# Side-chain changes at the interface of a minibinder and a DUF4375 protein

The starting design was a 66-residue, three-helix minibinder that lay with its third helix across the target, a DUF4375 domain-containing protein from Actinoplanes. All structures and outcomes described here were computed rather than measured, and real binding may differ.

Target sequence: MADRDVLRDVWNRACEDEGTGVGDRHLSALLLVDGMVQNGGPNHAADSCEPGQIAAAAAAARYFGMGDLAALIEELPTAASDSGDENAEDRLSAAYHRLMPDGERLDAAFAARYDAAPEDFDPVES

Starting design: DEKEEAEEFLEILERFMEEYPDNKHARKRAKEYYRQVKEARDNGEDVFFIILRVAYNIKIFYKYER

Computed backbone of the complex, before any changes:
Amino acid sequence: MADRDVLRDVWNRACEDEGTGVGDRHLSALLLVDGMVQNGGPNHAADSCEPGQIAAAAAAARYFGMGDLAALIEELPTAASDSGDENAEDRLSAAYHRLMPDGERLDAAFAARYDAAPEDFDPVES
Amino acid sequence: DEKEEAEEFLEILERFMEEYPDNKHARKRAKEYYRQVKEARDNGEDVFFIILRVAYNIKIFYKYER
């Protein structure tokens, strides 16, 4: 089980879009899109993020073992392009929060992946 | 150390809500995170990842919502 100071450093590095390991890159990509959905909803995320950022977040969700979330993230640009349908955003928002009720799922998936494959992340200076 | 960090973030959330009074997304999110951190602290629950998420949402706001 990884040291909490290490997990904090890796997480904070990912928030700054730093780090070069495959795990660092995936964490950064997923945190960005998740943050946008959490702050302003799925339409906000689709409007604020480029299509490449959405695609990267979906790949990251798969890397962390959350394929259902990845599929939902891939739907975000389509929902934004049909922007006149308030029911579509409500359905996406409800679906997203069902898969990520308070972010706890991402926390657990990150910790588990770091424990399983710490070499996927840049070393943390002691 | 975690207790001090939780108290720091409660103060940060209070200042954040006062700093951006007209941004209702930021205020709603900050109030919700304030409640979550305070409840977890008061119940003796682990606040580690809640604090990390709060810090990140504040950074996202400063990058994209200011």
């Amino acid at each position: 089980m990884a040291d909490r100071d290490v997990l904090r450093d890796v997480w904070n590095r990912a928030c700054e879009d730093e780090g070069t390991g495959v795990g660092d890159r995936h964490l950064s990509a997923l945190l960005l899109v998740d943050g946008m959905v959490q702050n302003g909803g799925p339409n906000h995320a689709a409007d604020s993020c480029e299509p490449g950022q959405i695609a990267a977040a979906a790949a990251a969700a798969r890397y962390f073992g959350m394929g259902d979330l990845a599929a939902l993230i891939e739907e975000l640009p389509t929902a934004a392009s049909d922007s006149g349908d308030e029911n579509a955003e409500d359905r996406l928002s409800a679906a997203y929060h069902r898969l990520m009720p308070d972010g706890e799922r991402l926390d657990a998936a990150f910790a588990a992946r770091y424990d399983a494959a710490p070499e996927d992340f840049d070393p943390v200076e002691s | 150390d975690e207790k001090e960090e939780a108290e720091e973030f409660l103060e940060i959330l209070e200042r954040f809500m006062e700093e951006y009074p007209d941004n209702k997304h930021a205020r709603k999110r900050a109030k919700e995170y304030y409640r979550q951190v305070k409840e977890a602290r008061d119940n003796g629950e682990d606040v580690f990842f809640i604090i990390l998420r709060v810090a990140y949402n504040i950074k996202i706001f400063y990058k994209y919502e200011r």

Along helix 3, binder Phe48, Phe49, Leu52 and Arg53 covered the surface around target Arg8, Trp11 and Asp107, while the far end reached target Met36 and His44. Helix 2 met target Gln38, and acidic residues in helix 1 and a loop paired with target Arg4 and Arg8. Each candidate was made from, and compared with, the best design so far, termed the incumbent. Changes always refer to the binder.

## Helix 3 and its flanking salt bridges

The first candidate combined Phe48Tyr and Leu52Trp. Binder Phe48 had rested against target Arg4, Leu7 and Arg8, and binder Leu52 against target Arg8 and Trp11. The pair was predicted to be unfavorable and was discarded. No reliable pose emerged, although the larger side chains may have crowded this surface.

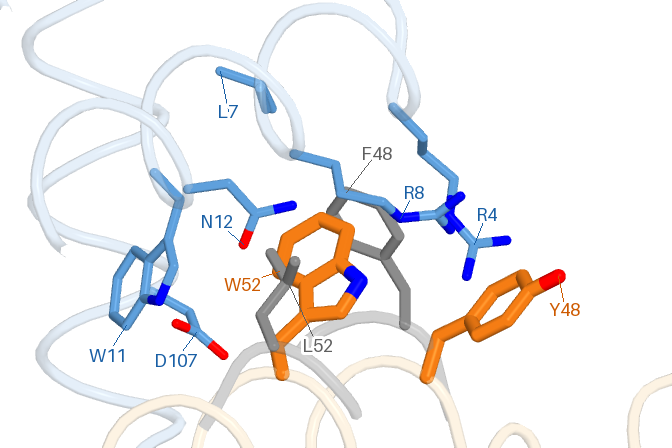
Phe48Tyr and Leu52Trp near target Arg4, Arg8 and Trp11, with old side chains gray, new ones orange and target residues blue. Dashes in these pictures mark polar contacts in a single prediction; the text goes by what most predictions agree on, which may be fewer bonds.

Glu2Tyr replaced a helix 1 residue that formed a salt bridge with target Arg4. Predicted binding was on par with the incumbent, which stayed in place. The tyrosine only grazed that arginine, suggesting that the bridge contributed little.

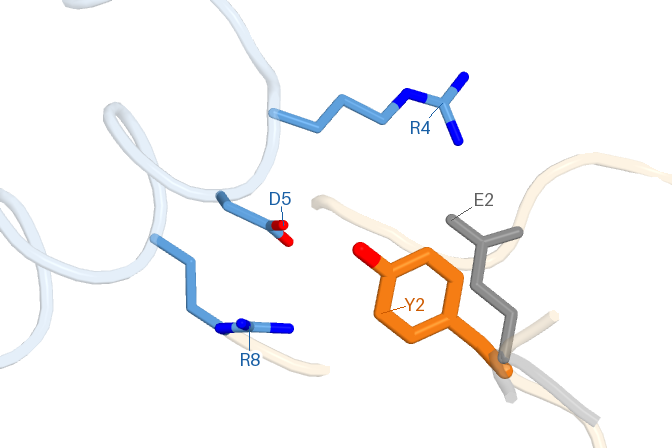
Glu2Tyr beside target Arg4, Asp5 and Arg8.

Tyr64Asn and Glu65Arg altered the end of helix 3, where the tyrosine had covered target Leu32 and Met36 and the glutamate had hydrogen-bonded to target His44. They left modelled binding about the same and were not kept. The asparagine still met target Met36, the new arginine found no steady partner, and binder Arg53 gained a hydrogen bond to the backbone of target Gly103. The lost contacts were perhaps minor, or offset by this gain.

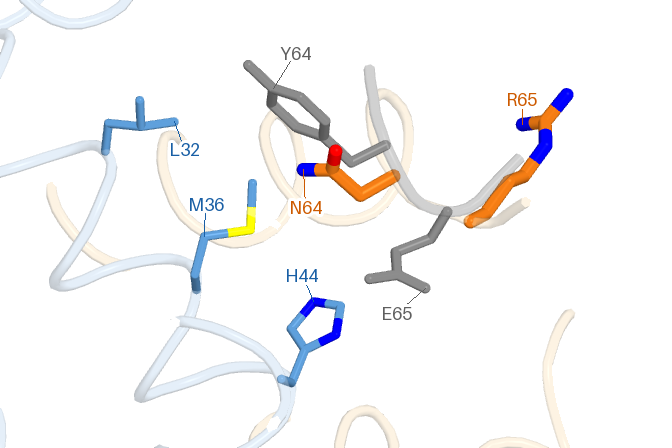
Tyr64Asn and Glu65Arg near target Leu32, Met36 and His44.

Asp46Ile, Arg53Thr, Lys59Gly and Glu65Tyr came together, replacing the respective partners of target Arg4, Asp107, Glu16 and His44. The computed effect was unfavorable, and the set was dropped. The binder could not be placed with confidence. Removing three salt bridges was a plausible cause, as was putting glycine in a helix.

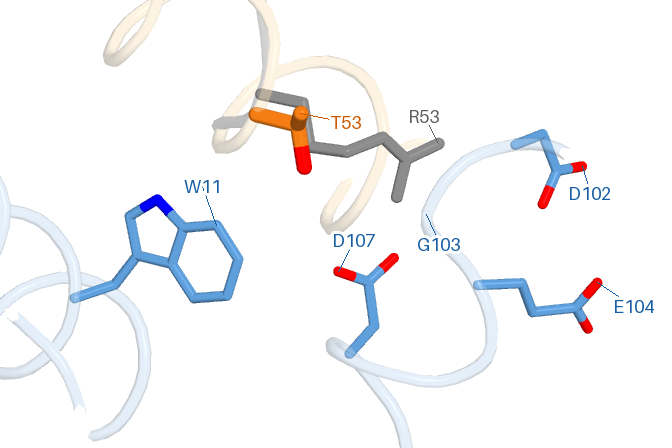
Arg53Thr, laid onto the earlier design's pose, near target Trp11, Asp102 and Asp107.

Glu5Ile and Phe49Asn exchanged a glutamate paired with target Arg8 and a ring seated against target Trp11, Asp107 and Phe110. This candidate was expected to bind more loosely than the incumbent and was set aside. Its pose was uncertain, but a small polar amide would probably substitute poorly on a partly aromatic surface.

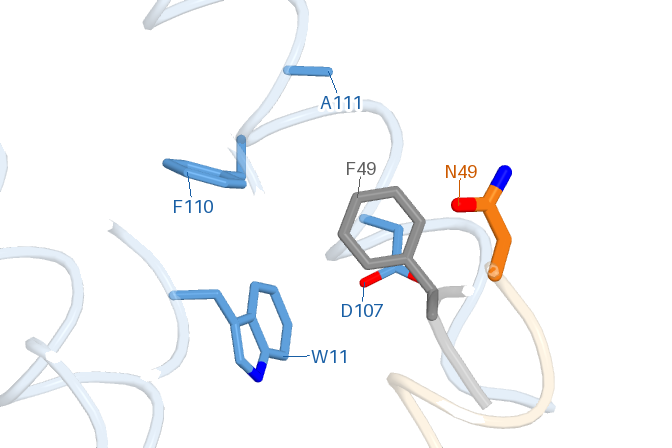
Phe49Asn among target Trp11, Asp107 and Phe110.

Phe49Gly changed the same ring, together with Tyr56Arg at a position touching target Cys15 and Leu31. The combination hurt predicted binding and was rejected. Without a dependable pose, lost packing could not be distinguished from the cost of a charge beside nonpolar residues.

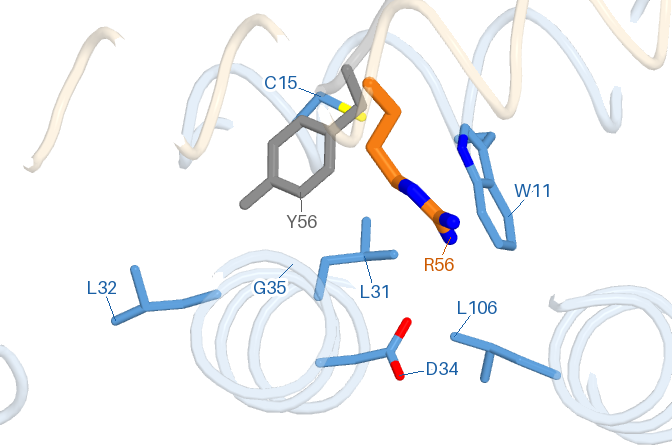
Tyr56Arg near target Trp11, Cys15 and Leu31.

Asp46Tyr altered only the loop residue that paired with target Arg4. The prediction was unfavorable, so aspartate remained. No convincing pose was found, but as in the Asp46Ile candidate, losing the salt bridge or a residue well suited to the loop may have mattered.

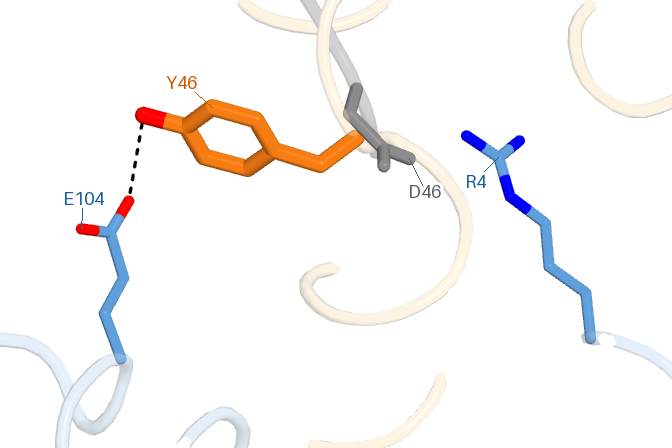
Asp46Tyr beside target Arg4 and Glu104.

## The surface around target Gln38 and Asn39

Arg29Lys was combined with Phe61Tyr. The arginine had hydrogen-bonded to the backbone of target Gln38, whereas the phenylalanine had no consistent target contact. Predicted binding was tighter, and this candidate became the incumbent. The lysine also bonded to target Gln38, the tyrosine lay against target Asn39, and binder Asn57 gained a hydrogen bond to that same asparagine. Closer engagement of these two amides probably helped, though neither change was isolated.

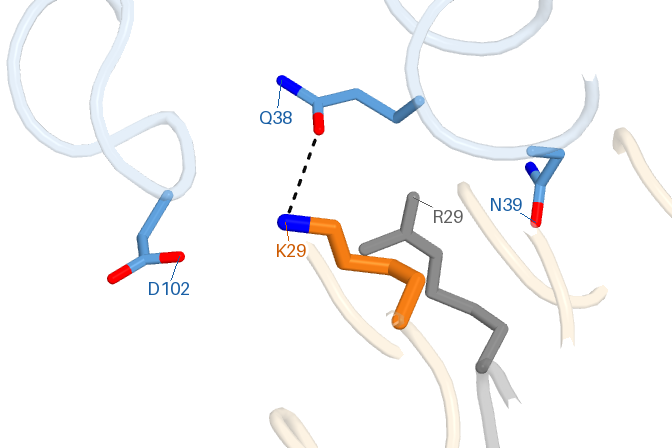
Arg29Lys near target Gln38, Asn39 and Asp102.

His25Lys and Lys59Val replaced a histidine lying over target Gly40 and Gly41 and a lysine paired with target Glu16. Together they severely hurt modelled binding and were abandoned. No trustworthy pose was available to explain this, although the lost salt bridge and valine's modest helix propensity were possible causes.

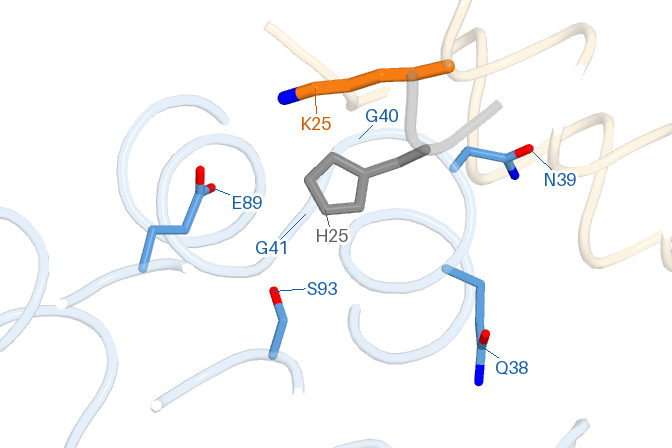
His25Lys, laid onto the earlier design's pose, near target Gly40, Gly41 and Glu89.

The next candidate carried Glu5Leu, Asn57Ala, Ile60Asn and Glu65Gln. In that order, the old residues had brushed target Arg8, hydrogen-bonded to target Asn39, covered target Gly35, and engaged target Asn39 and His44. The set was computed to be strongly unfavorable and was discarded. Its placement was unresolved, but it may have suffered from losing a hydrogen bond and nonpolar packing at once.

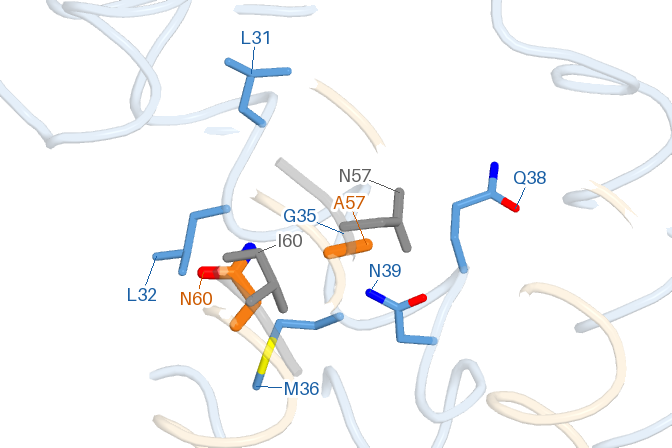
Ile60Asn and Asn57Ala near target Gly35, Met36 and Asn39.

Glu65Phe alone replaced the glutamate that touched target Asn39 and hydrogen-bonded to target His44. The binder was expected to hold more tightly than the incumbent, and the change was retained. The ring spread across target Met36, Asn39, Gly40 and His44, so broad packing apparently outweighed the hydrogen bond. Any similar benefit from the earlier tyrosine could have been masked by its accompanying changes.

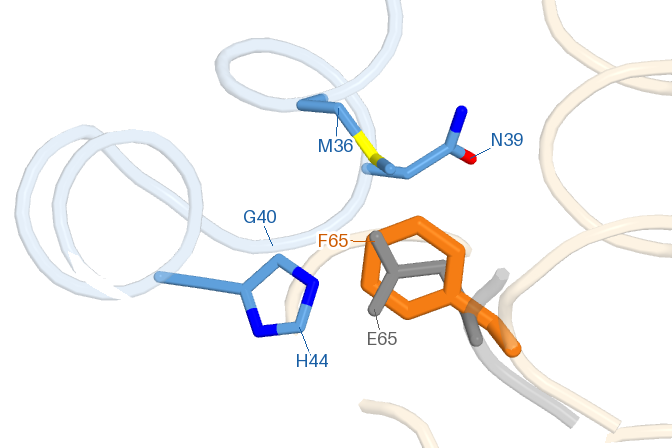
Glu65Phe with target Met36, Asn39, Gly40 and His44.

His25Lys then reappeared with Asn57Phe. The histidine now only skimmed target Asn39 and Gly40, and binder Asn57 bonded through its backbone to target Asn39. The pair helped predicted binding and was carried forward. The lysine met target Gly40 and formed a salt bridge with target Glu89, while the phenylalanine kept the backbone bond and covered target Gln38 and Asn39. Target Asn39 also gained a backbone hydrogen bond with binder Ala26 and contact with binder Ile60. Either change could have contributed, and the result cast suspicion on Lys59Val in the earlier pairing.

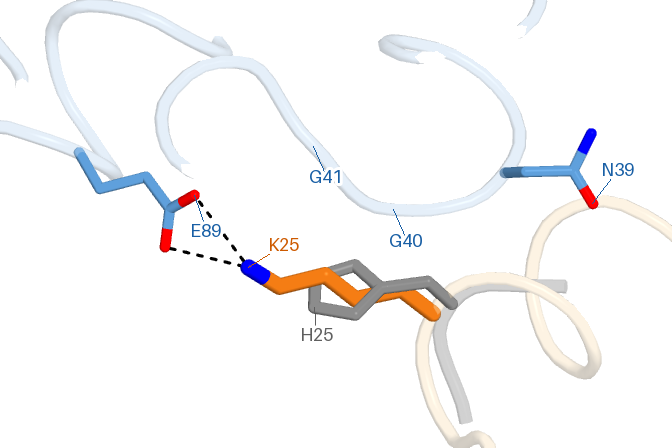
His25Lys near target Asn39, Gly40 and Glu89.

## The packing face of helix 3

Val37Leu, Tyr56Ala, Ile60Val and Tyr64His were introduced together. Binder Val37 had no stable target contact, while the others touched target Cys15 and Leu31, Gly35 and Asn39, and Leu32 and Met36, respectively. The predicted effect was favorable, and all four were adopted.

The leucine stayed off the interface, the alanine met target Trp11, the valine met target Gly35 and Met36, and the histidine kept its predecessor's partners. Binder Lys29 and Tyr33 newly engaged target Asp102, while binder Phe49 and Arg53 lost target Phe110 and Trp11, respectively. Smaller side chains may have let the binder settle differently.

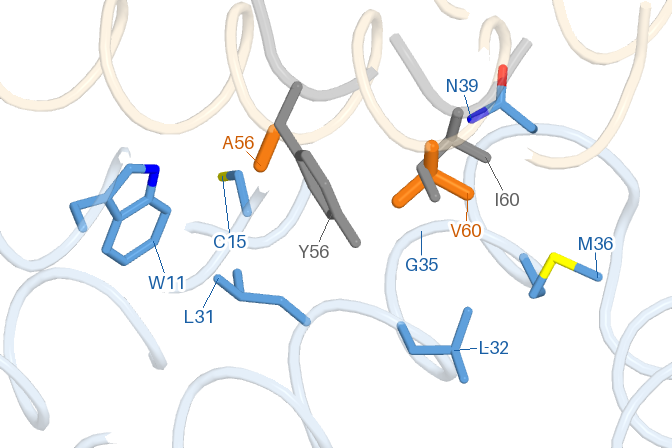
Ile60Val and Tyr56Ala near target Trp11, Gly35 and Met36.

Phe49Gln replaced a ring that by then lay against target Asp107 and Ala111. Modelled binding was looser than the incumbent's, so phenylalanine stayed. Glutamine retained only target Asp107, suggesting a preference for nonpolar bulk that also fitted the asparagine and glycine candidates.

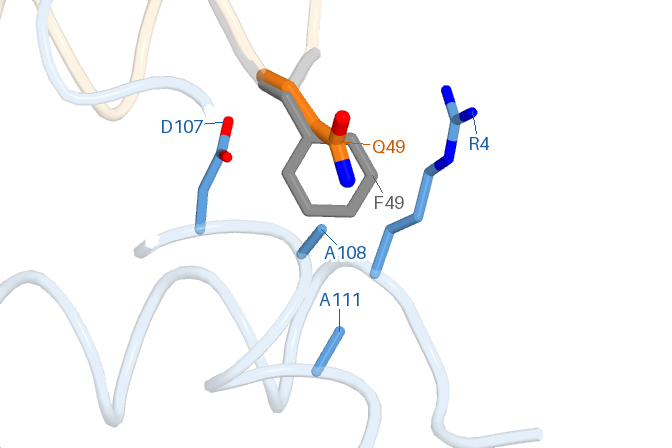
Phe49Gln beside target Asp107 and Ala111.

Phe57Tyr added a hydroxyl to the ring covering target Gln38 and Asn39. It greatly hurt predicted binding and was rejected. Tyrosine preserved those contacts and even added a hydrogen bond to target Asn39, but binder Lys59 and Val60 lost packing against target Glu16 and Met36, respectively. The hydroxyl may have displaced the helix, though the contacts did not fully explain so large an effect.

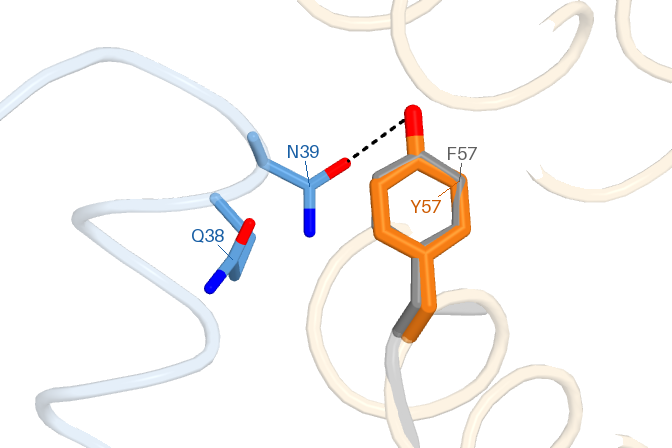
Phe57Tyr with target Gln38 and Asn39.

Glu5Ile and Tyr61Phe changed a glutamate paired with target Arg8 and a tyrosine resting on target Asn39. The computed effect was favorable, and both were kept. Isoleucine scarcely reached target Arg8, but binder Glu2 took over the salt bridge, and the restored phenylalanine still met target Asn39. The hydroxyl therefore seemed dispensable, although the source of the gain was unclear.

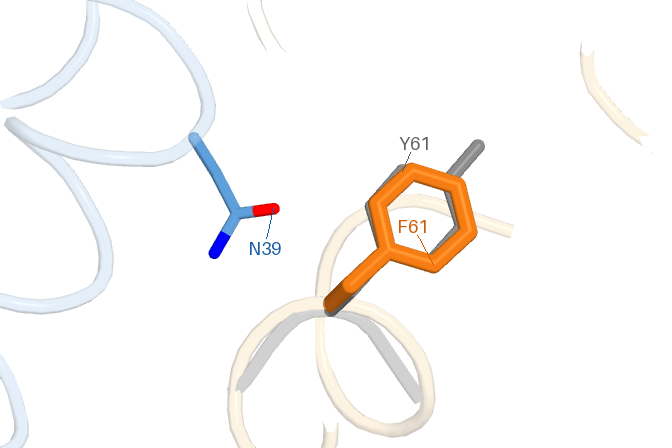
Tyr61Phe beside target Asn39.

Phe65Asn exchanged the ring spanning target Met36, Asn39, Gly40 and His44 for a short amide. Binding was expected to be looser, and the incumbent stood. The asparagine made only glancing contact with target Asn39, which also lost packing from binder Ala26 and the backbone bond from binder Phe57. Binder Lys59 no longer lay against target Glu16. The ring had probably helped to seat the wider interface.

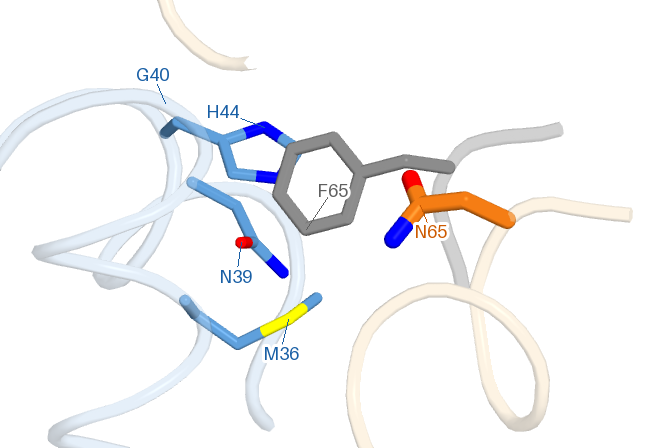
Phe65Asn near target Met36, Asn39, Gly40 and His44.

## The interface as a whole

The best design was the incumbent established by Glu5Ile and Tyr61Phe. It had a confidently modelled interface and was predicted to bind far better than the start. Its net changes were Glu5Ile, His25Lys, Arg29Lys, Val37Leu, Tyr56Ala, Asn57Phe, Ile60Val, Tyr64His and Glu65Phe.

Final design: DEKEIAEEFLEILERFMEEYPDNKKARKKAKEYYRQLKEARDNGEDVFFIILRVAAFIKVFYKHFR

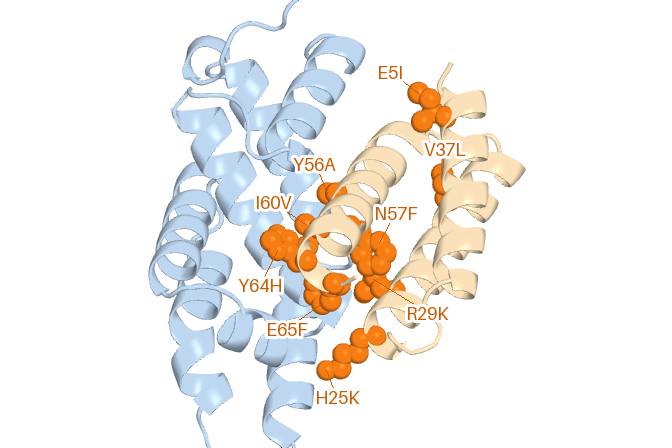
The final complex, with the target pale blue, the binder pale orange and side chains that differ from the start as orange spheres.

The predictions favored a largely nonpolar face on helix 3. Binder Phe48, Phe49 and Leu52 covered the region around target Arg8, Trp11 and Asp107, and phenylalanines at binder positions 57, 61 and 65 surrounded target Asn39. Small side chains at binder positions 56 and 60 were favored as part of a combined change. Complementary charges bordered this face, with binder Glu2 and Asp46 pairing with target Arg8 and Arg4, and binder Lys25, Lys29, Arg53 and Lys59 with target Glu89, Asp102, Asp107 and Glu16, respectively.

The clearest substitutions to avoid, according to the single-change predictions, were polar amides in place of the rings at binder positions 49 and 65, and tyrosine at 46 or, especially, 57. Combined changes argued less directly against enlarging binder residues 48 and 52 or removing the charge at 59.